# Tuning an antibody Fv against a DUF4019 domain

This site posed a mixed chemical problem: exposed aromatic and aliphatic side chains lay among acidic and basic ones, so a binder had to cover greasy patches without leaving nearby charges unpaired. The target was a DUF4019 domain-containing protein from Comamonadaceae. All structures and binding effects here came from a prediction model, not from experiments.

Target sequence: MRLFKYFIALMLLISITACNDEDNLNNMKRHVNAFHENYNSGNYEANYKWLTKYSGMTVSLDQYERDFQYIKSKLGDFKESNIQNINFDQTTKDGRKLVRISFDSKFSNGIGKEFFYFGERNEFYRYELFSDNLLR

Starting Fv: VH: EVQLQESGPSLVKPSQTLSLTCSVTGDSIMFDYWSWIRKFPGNKLEYMGYIAYLNRELYHPSLKSRISITRDTSKNQYYLQLNSVTTEDTATYYCARYWLPYWGQGTSVTVSS VL: DIVLTQSPATLSVTPGDSVSLSCRASQSVNRDLHWYQQKSHESPRLLIKYASTLQSGIPSRFSGSGSGTDFTLSINSVETEDFGMYFCQQSQGPLLTFGGGTKLEIK

Folding the sequences together gives this model.
């Protein structure tokens, strides 16, 4: 929360660019919400297509779906999350800047840490999930 | 019970590549996060990075240009490759599951001429 | 990187003393802070997870407290088997980091 407020305050001091950056952050949050809606409905394909458009992902749709079916079987539905950190020091291998949004997340059967990575123009690059409930 | 065992050379020359293998028994490495951690002389611990499901990887920023962590799920093994080593890479190397203490016993690696 | 600063670097005590070891994080890690013991030639042993949860099999003389940036490991009535290195570790971000350690040694 403080980091989000600091980010917003900094951007407001930089007039026009502050407005554009706030819009991008809001778009990033909308994508996170859509990701969770798709996860809950089992529409893993929509999330996969979103990532592969920008990320250069090397796993197949079938493998992606099996992995998320497994995750869903262990954690259940997504319920809620809180932003823990917004990090601006991430870069791709070719030097493009990324924003990482970190969450503490609750699912119906457990908790997890989620990390969403976005490019400067709201390109959805990467998703990571850590949870003790995924241990077999 | 999950067990992890490191294997590889104990002596590597400067400028060469350090290659280590972690063999995992008692569970599959297909899911979850599998890491390498090293302990320097002087007792400092450094998390080097991980390989995870969907072949996701993360590396310590100071190692990003010369580290690779890969896996072979059919052998239930994952690997560390550290290029262009110097004497500052002398350490005990551990493989470990990310979240809880399924640590290997560690393997001592000396980088020396 | 989240920097974990442990103090003191060395703590000399007599068996039977009660001690506290400090770990301070450079930014909030909420309760995602864990404590390990490492004796010579052994792998680290988890003592406390999530700031205050005692790991199964660990003696009750060990306890942990704190949240956010300030964390404490306490040992009530140190025993001779407790001497060794103690590390804190955070798991807030995807990259794990460790503190520099506190050496607990006999006076």
């Amino acid at each position: 929360m403080r980091l989000f407020k600091y980010f917003i305050a900094l951007m407001l001091l930089i007039s026009i660019t502050a407005c554009n950056d706030e819009d991008n952050l809001n778009n990033m949050k909308r994508h996170v919400n859509a990701f969770h809606e798709n996860y809950n409905s089992g529409n893993y394909e929509a999330n996969y297509k979103w990532l592969t458009k920008y990320s250069g992902m090397t796993v197949s749709l079938d493998q992606y779906e099996r992995d998320f079916q497994y995750i869903k079987s262990k954690l259940g539905d997504f319920k809620e999350s809180n932003i823990q950190n917004i990090n601006f020091d991430q870069t791709t291998k070719d030097g493009r800047k990324l924003v990482r949004i970190s969450f503490d997340s609750k699912f119906s059967n457990g908790i997890g840490k989620e990390f969403f990575y976005f490019g400067e123009r709201n390109e959805f690059y990467r998703y990571e999930l850590f949870s003790d409930n995924l241990l077999r | 019970e999950v067990q992890l065992q490191e294997s590889g050379p104990s002596l590597v020359k400067p400028s060469q590549t350090l290659s280590l293998t972690c063999s995992v028994t008692g569970d599959s490495i297909m899911f979850d996060y599998w890491s390498w951690i090293r302990k320097f002389p002087g007792n400092k611990l450094e998390y080097m990075g991980y390989i995870a499901y969907l072949n996701r990887e993360l590396y310590h920023p100071s190692l990003k240009s010369r580290i690779s962590i890969t896996r072979d799920t059919s052998k239930n093994q994952y690997y560390l490759q550290l290029n262009s080593v110097t004497t500052e890479d002398t350490a005990t190397y551990y493989c470990a599951r990310y979240w809880l203490p399924y640590w290997g016993q560690g393997t001592s690696v000396t980088v020396s001429s | 990187d989240i920097v974990l600063t442990q103090s003191p670097a060395t703590l000399s005590v007599t068996p039977g003393d009660s001690v506290s070891l400090s770990c301070r994080a450079s930014q909030s890690v909420n309760r995602d802070l864990h404590w390990y013991q490492q004796k010579s030639h052994e792998s680290p042993r988890l003592l406390i997870k999530y700031a205050s949860t005692l790991q199964s099999g660990i003696p009750s003389r060990f306890s942990g407290s704190g949240s956010g940036t300030d964390f404490t490991l306490s040992i009530n009535s140190v025993e001779t088997e407790d001497f060794g290195m103690y590390f804190c570790q955070q798991s807030q971000g995807p990259l794990l980091t460790f503190g520099g350690g506190t050496k607990l040694e006999i006076k």

Numbering runs sequentially along each chain, rather than by an antibody scheme. Binder residues carry VH or VL, and unlabelled residues are the target's. Each mutant was compared with the working design, the best found up to that point.

## VH Glu57Gln

VH Glu57, in CDR-H2, hydrogen-bonded to Arg126 through its backbone. Changing it to Gln was predicted to diminish binding, and the mutant could not be placed reliably. Gln keeps the backbone and nearly the shape, so the negative charge may have mattered near that arginine.

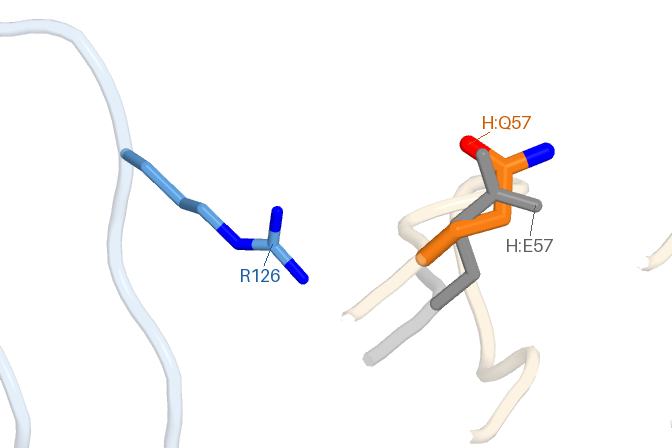
VH Glu57Gln beside Arg126, with the old side chain gray, the new one orange and target residues blue. Each close-up shows one of several predicted models, with close polar atoms joined by dashes; some don't hold up in repeat predictions, and the text doesn't count them.

## VH Tyr33Asp/Arg56Asn, VL Asp32Glu

VH Tyr33 lay against Leu129 and Phe130 and bonded to the Leu129 backbone. VH Arg56 pressed against the like-charged Arg126, and VL Asp32 formed a salt bridge with Lys113. Together the mutations were predicted to diminish binding, leaving no dependable pose. Trading a ring for a carboxylate beside hydrophobic residues was one possible cause.

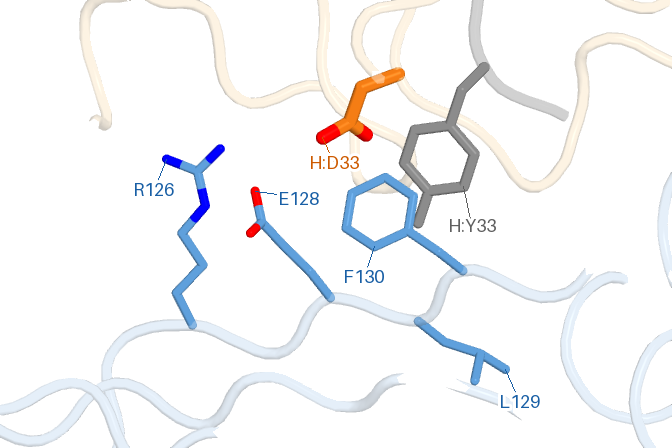
VH Tyr33Asp with Arg126, Glu128, Leu129 and Phe130.

## VH Trp99Tyr, VL Ser91Glu/Gly93Lys

VH Trp99, in CDR-H3, covered Phe130 and hydrogen-bonded to Asp132. In CDR-L3, VL Ser91 grazed Lys113 and VL Gly93 grazed Phe115. The combination was predicted to diminish binding. Its placement was uncertain, so the smaller ring and the added charges all remained suspects.

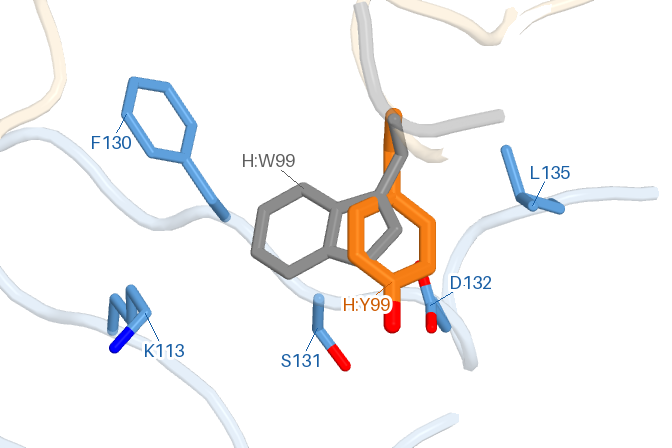
VH Trp99Tyr, overlaid on the earlier pose, with Phe130, Asp132 and Leu135.

## VL Asn30Thr

VL Asn30, in CDR-L1, only brushed Gln84 and Asp104. With Thr there, predicted binding was essentially unchanged. Thr found no lasting partner and VH Arg97 left Leu135, suggesting that neither contact contributed much.

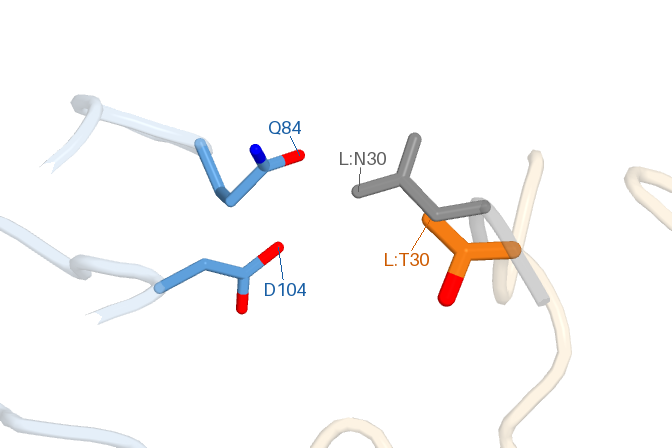
VL Asn30Thr near Gln84 and Asp104.

## VH Leu100Tyr

VH Leu100, in CDR-H3, just reached Leu135. Tyr left predicted binding about level, so Leu stayed. The new ring met Leu135 and hydrogen-bonded to Asp132, but VH Trp99 lost Phe130, which may have cancelled the gain.

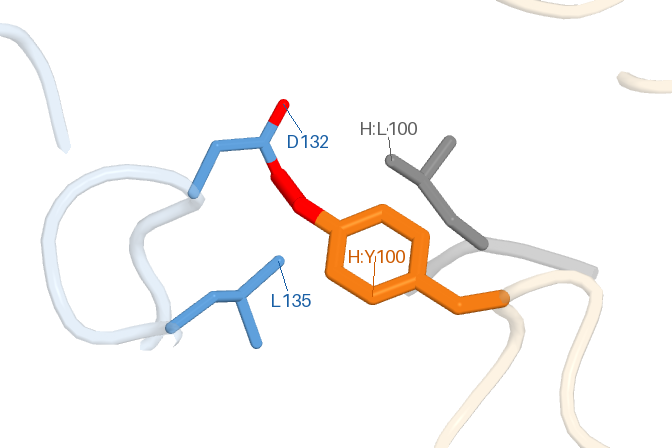
VH Leu100Tyr with Asp132 and Leu135.

## VH Tyr53Ala/Trp99Gln, VL Pro94Tyr

VH Tyr53, in CDR-H2, touched Ile71 and bonded to the Leu129 backbone, while VH Trp99 met Phe130 and Asp132, and VL Pro94 rested on Phe115 and Phe130. Replacing them was predicted to diminish binding, and no trustworthy complex emerged. The loss of aromatic surface from VH was a plausible but untested explanation.

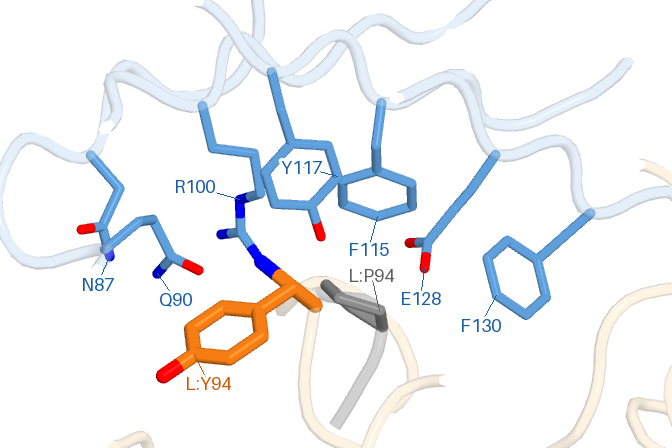
VL Pro94Tyr among Phe115, Tyr117, Glu128 and Phe130.

## VL Gly93Glu

VL Gly93 had only a glancing contact with Phe115. Glu was predicted to boost binding, and this mutant became the working design. The new side chain lay along Arg100 and formed a salt bridge with it, probably exploiting a charge that glycine could not reach.

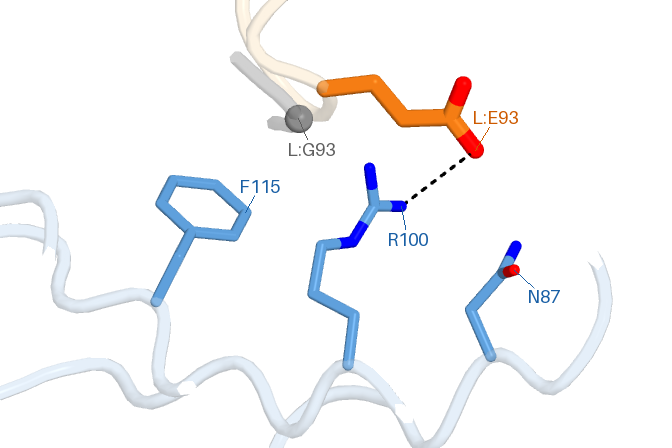
VL Gly93Glu with Asn87, Arg100 and Phe115.

## VH Tyr53Phe

In the working design, VH Tyr53 sat against helical Asp67 and Ile71, without its earlier hydrogen bond. Phe was predicted to boost binding greatly and was carried forward. The ring kept both partners, while VH Leu54 left Met57 and Val59, reached Phe68 and made a backbone hydrogen bond to Asp67. Shedding an unpaired hydroxyl probably let the loop settle better against the helix.

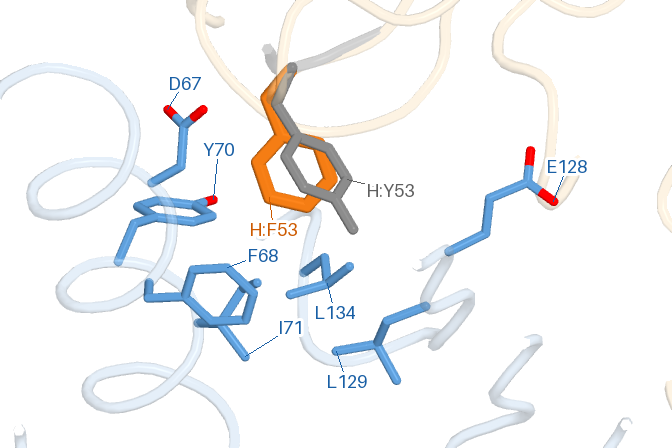
VH Tyr53Phe beside Asp67, Phe68, Tyr70 and Ile71.

## VH Asp32Val/Tyr33Leu, VL Asn30Gln

In CDR-H1, VH Asp32 skimmed Leu134 and Leu135, and VH Tyr33 engaged Leu129 and Phe130. VL Asn30 now bonded to Gln84. These mutations were predicted to diminish binding sharply. VH Val32 gained nothing, VH Leu33 kept only Phe130, and VL Lys49 lost a salt bridge to Asp132. An added bond from VL Gln30 to Asp104 apparently could not compensate.

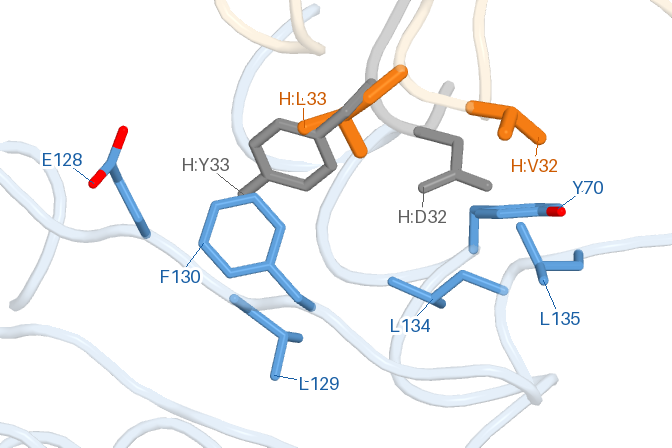
VH Asp32Val/Tyr33Leu with Leu129, Phe130, Leu134 and Leu135.

## VH Phe31Tyr/Asp32Glu/Tyr50Asn

VH Phe31 leaned on Asp67 and Tyr70, and VH Asp32 lightly touched Leu134 and Leu135. VH Tyr50, in CDR-H2, contacted Phe130 and hydrogen-bonded to Arg126 and Glu128. The mutant was predicted to diminish binding. VH Glu32 gripped the leucines better, but VH Tyr31 lost Asp67, and VH Asn50 held nothing steadily, probably being too short to reach the strand.

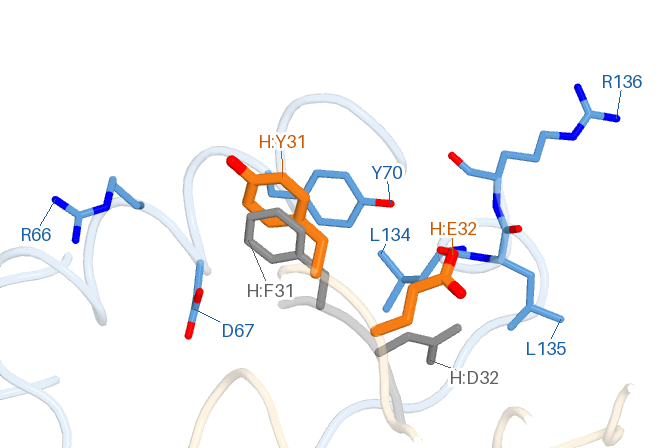
VH Phe31Tyr/Asp32Glu with Asp67, Tyr70, Leu134 and Leu135.

## VH Tyr50Trp/Phe53Ile/Trp99Ile

VH Tyr50 bonded to Arg126 and Glu128, VH Phe53 met Asp67 and Ile71, and VH Trp99 spanned Phe130 to Asp132. Swapping them was predicted to diminish binding severely, with no reliable docking. Every replacement was hydrophobic, hinting that greasiness alone could not stand in for shape and hydrogen bonding.

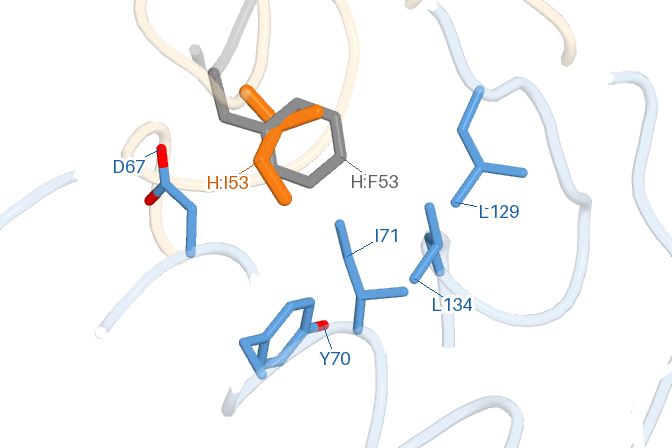
VH Phe53Ile with Asp67, Tyr70 and Ile71.

## VH Tyr102Val

VH Tyr102, at the end of CDR-H3, rested against Leu135. Val was predicted to diminish binding. It made no persistent contact, and although VH Trp99 picked up Leu135, VH Tyr33 lost its packing against Leu129. The larger ring may have helped position the Fv.

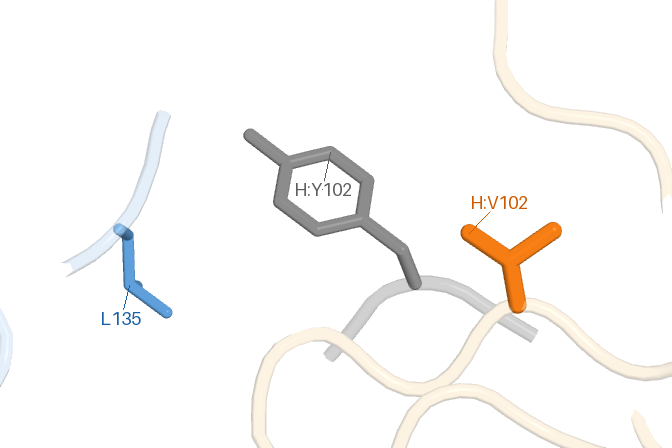
VH Tyr102Val near Leu135.

## VH Phe53Trp/Arg56Asn/Tyr98Arg

VH Phe53 touched Asp67 and Ile71, VH Arg56 by now had no stable partner, and VH Tyr98, in CDR-H3, lay on Phe130. The set was predicted to boost binding and became the working design. VH Trp53 extended to Phe68 and Tyr127, VH Asn56 hydrogen-bonded to Glu128 and the Tyr127 backbone, and VH Arg98 met Leu135. VH Tyr33 also gained a bond to Glu128. Fuller packing and better polar pairing probably helped, though no mutation could be credited alone.

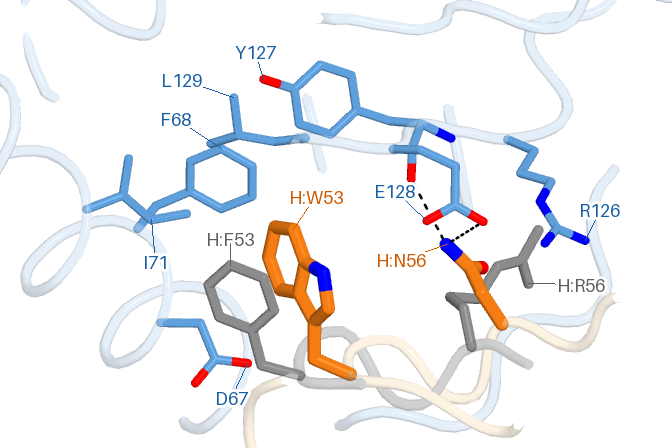
VH Phe53Trp/Arg56Asn with Phe68, Ile71, Arg126, Tyr127 and Glu128.

## VH Tyr33Phe, VL Tyr50Phe/Ser91His

VH Tyr33 hydrogen-bonded to Glu128 and the Leu129 backbone, VL Tyr50 in CDR-L2 bonded to Asp132, and VL Ser91 grazed Lys113. This mutant was predicted to diminish binding strongly. Both phenylalanines lost those bonds, and VH Asn56 lost its bond to Glu128, while VL His91 added a backbone bond to Lys113. Unlike the hydroxyl at VH 53, these hydroxyls had partners, which probably made their removal costly.

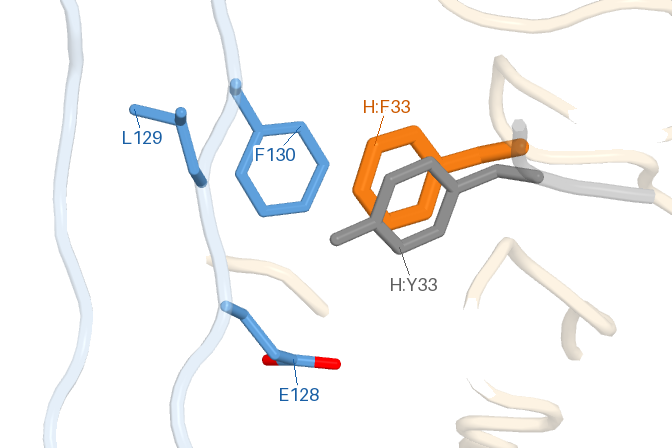
VH Tyr33Phe with Glu128, Leu129 and Phe130.

## VH Glu57Tyr

VH Glu57 still made its backbone bond to Arg126. Tyr was predicted to diminish binding by a wide margin. That bond survived, but VH Tyr33 lost Glu128 and VH Met30 lost Gln63. The local contacts did not explain this, although Tyr, like Gln, removed the negative charge.

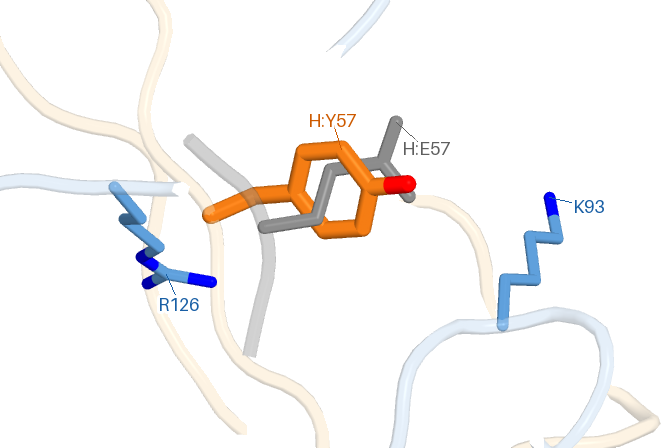
VH Glu57Tyr with Lys93 and Arg126.

## VH Met30Arg

VH Met30, in CDR-H1, lay against Gln63. Arg made no appreciable difference to predicted binding and was not kept. It formed a salt bridge with Asp67 but also approached Arg66, so attraction and repulsion may have balanced.

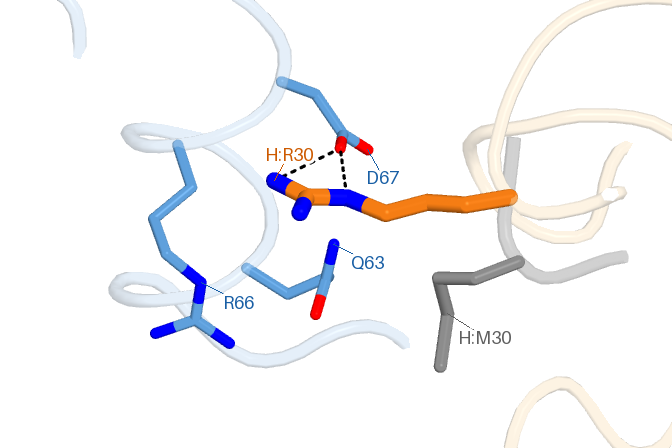
VH Met30Arg with Gln63, Arg66 and Asp67.

## VH Tyr50His/Leu54Trp, VL Pro94Phe

VH Tyr50 bonded to Arg126 and Glu128, VH Leu54 touched Met57 and Tyr64, and VL Pro94 met Phe115 and Phe130. The mutations were predicted to diminish binding markedly. VH Trp54 and VL Phe94 spread over more surface, but VH His50 scarcely reached Glu128, VH Tyr33 lost its bond to that residue, and VH Trp53 lost Asp67. The added bulk may have displaced better interactions.

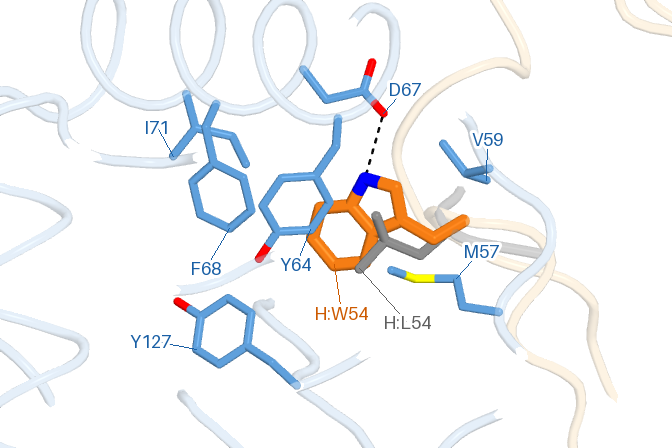
VH Leu54Trp among Met57, Val59, Tyr64, Phe68 and Tyr127.

## What this target wants from a binder

The best design carried VH Tyr53Trp/Arg56Asn/Tyr98Arg and VL Gly93Glu. It was predicted to bind far better than the start, with a confidently modelled interface.

Final Fv: VH: EVQLQESGPSLVKPSQTLSLTCSVTGDSIMFDYWSWIRKFPGNKLEYMGYIAWLNNELYHPSLKSRISITRDTSKNQYYLQLNSVTTEDTATYYCARRWLPYWGQGTSVTVSS VL: DIVLTQSPATLSVTPGDSVSLSCRASQSVNRDLHWYQQKSHESPRLLIKYASTLQSGIPSRFSGSGSGTDFTLSINSVETEDFGMYFCQQSQEPLLTFGGGTKLEIK

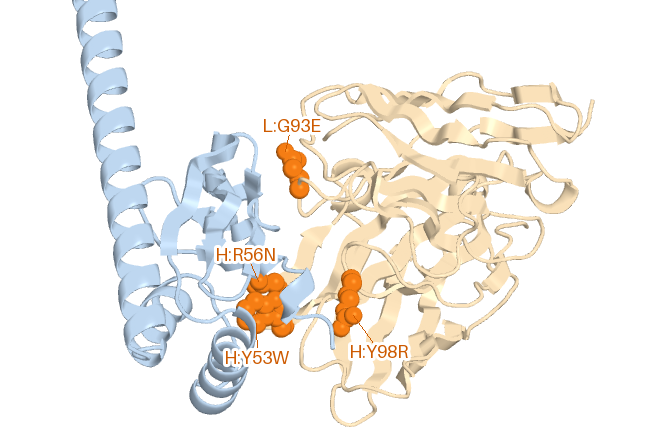
The final complex, with the target pale blue, the binder pale orange and side chains that differ from the start as orange spheres.

The predictions favored a hydroxyl-free aromatic ring at VH 53 against the helix around Ile71, flanked by VH Phe31 and Leu54, and an acid at VL 93 facing Arg100. Single mutations also supported keeping Glu at VH 57 and Tyr at VH 102.

The evidence elsewhere came from combined mutations and was less certain. It favored hydrogen-bonding side chains along Arg126 to Leu129, namely VH Tyr33, Tyr50 and Asn56. Around Phe130 and Asp132 it favored VH Trp99, VL Tyr50 and the compact VL Pro94. The modelled salt bridge from VL Asp32 to Lys113 also persisted in the final design.

The predictions argued against stripping hydroxyls that had partners, shrinking the central aromatics, or adding bulk at the expense of the bonds to Glu128. New contacts brought no predicted gain when they displaced a central one or came with a like charge close by.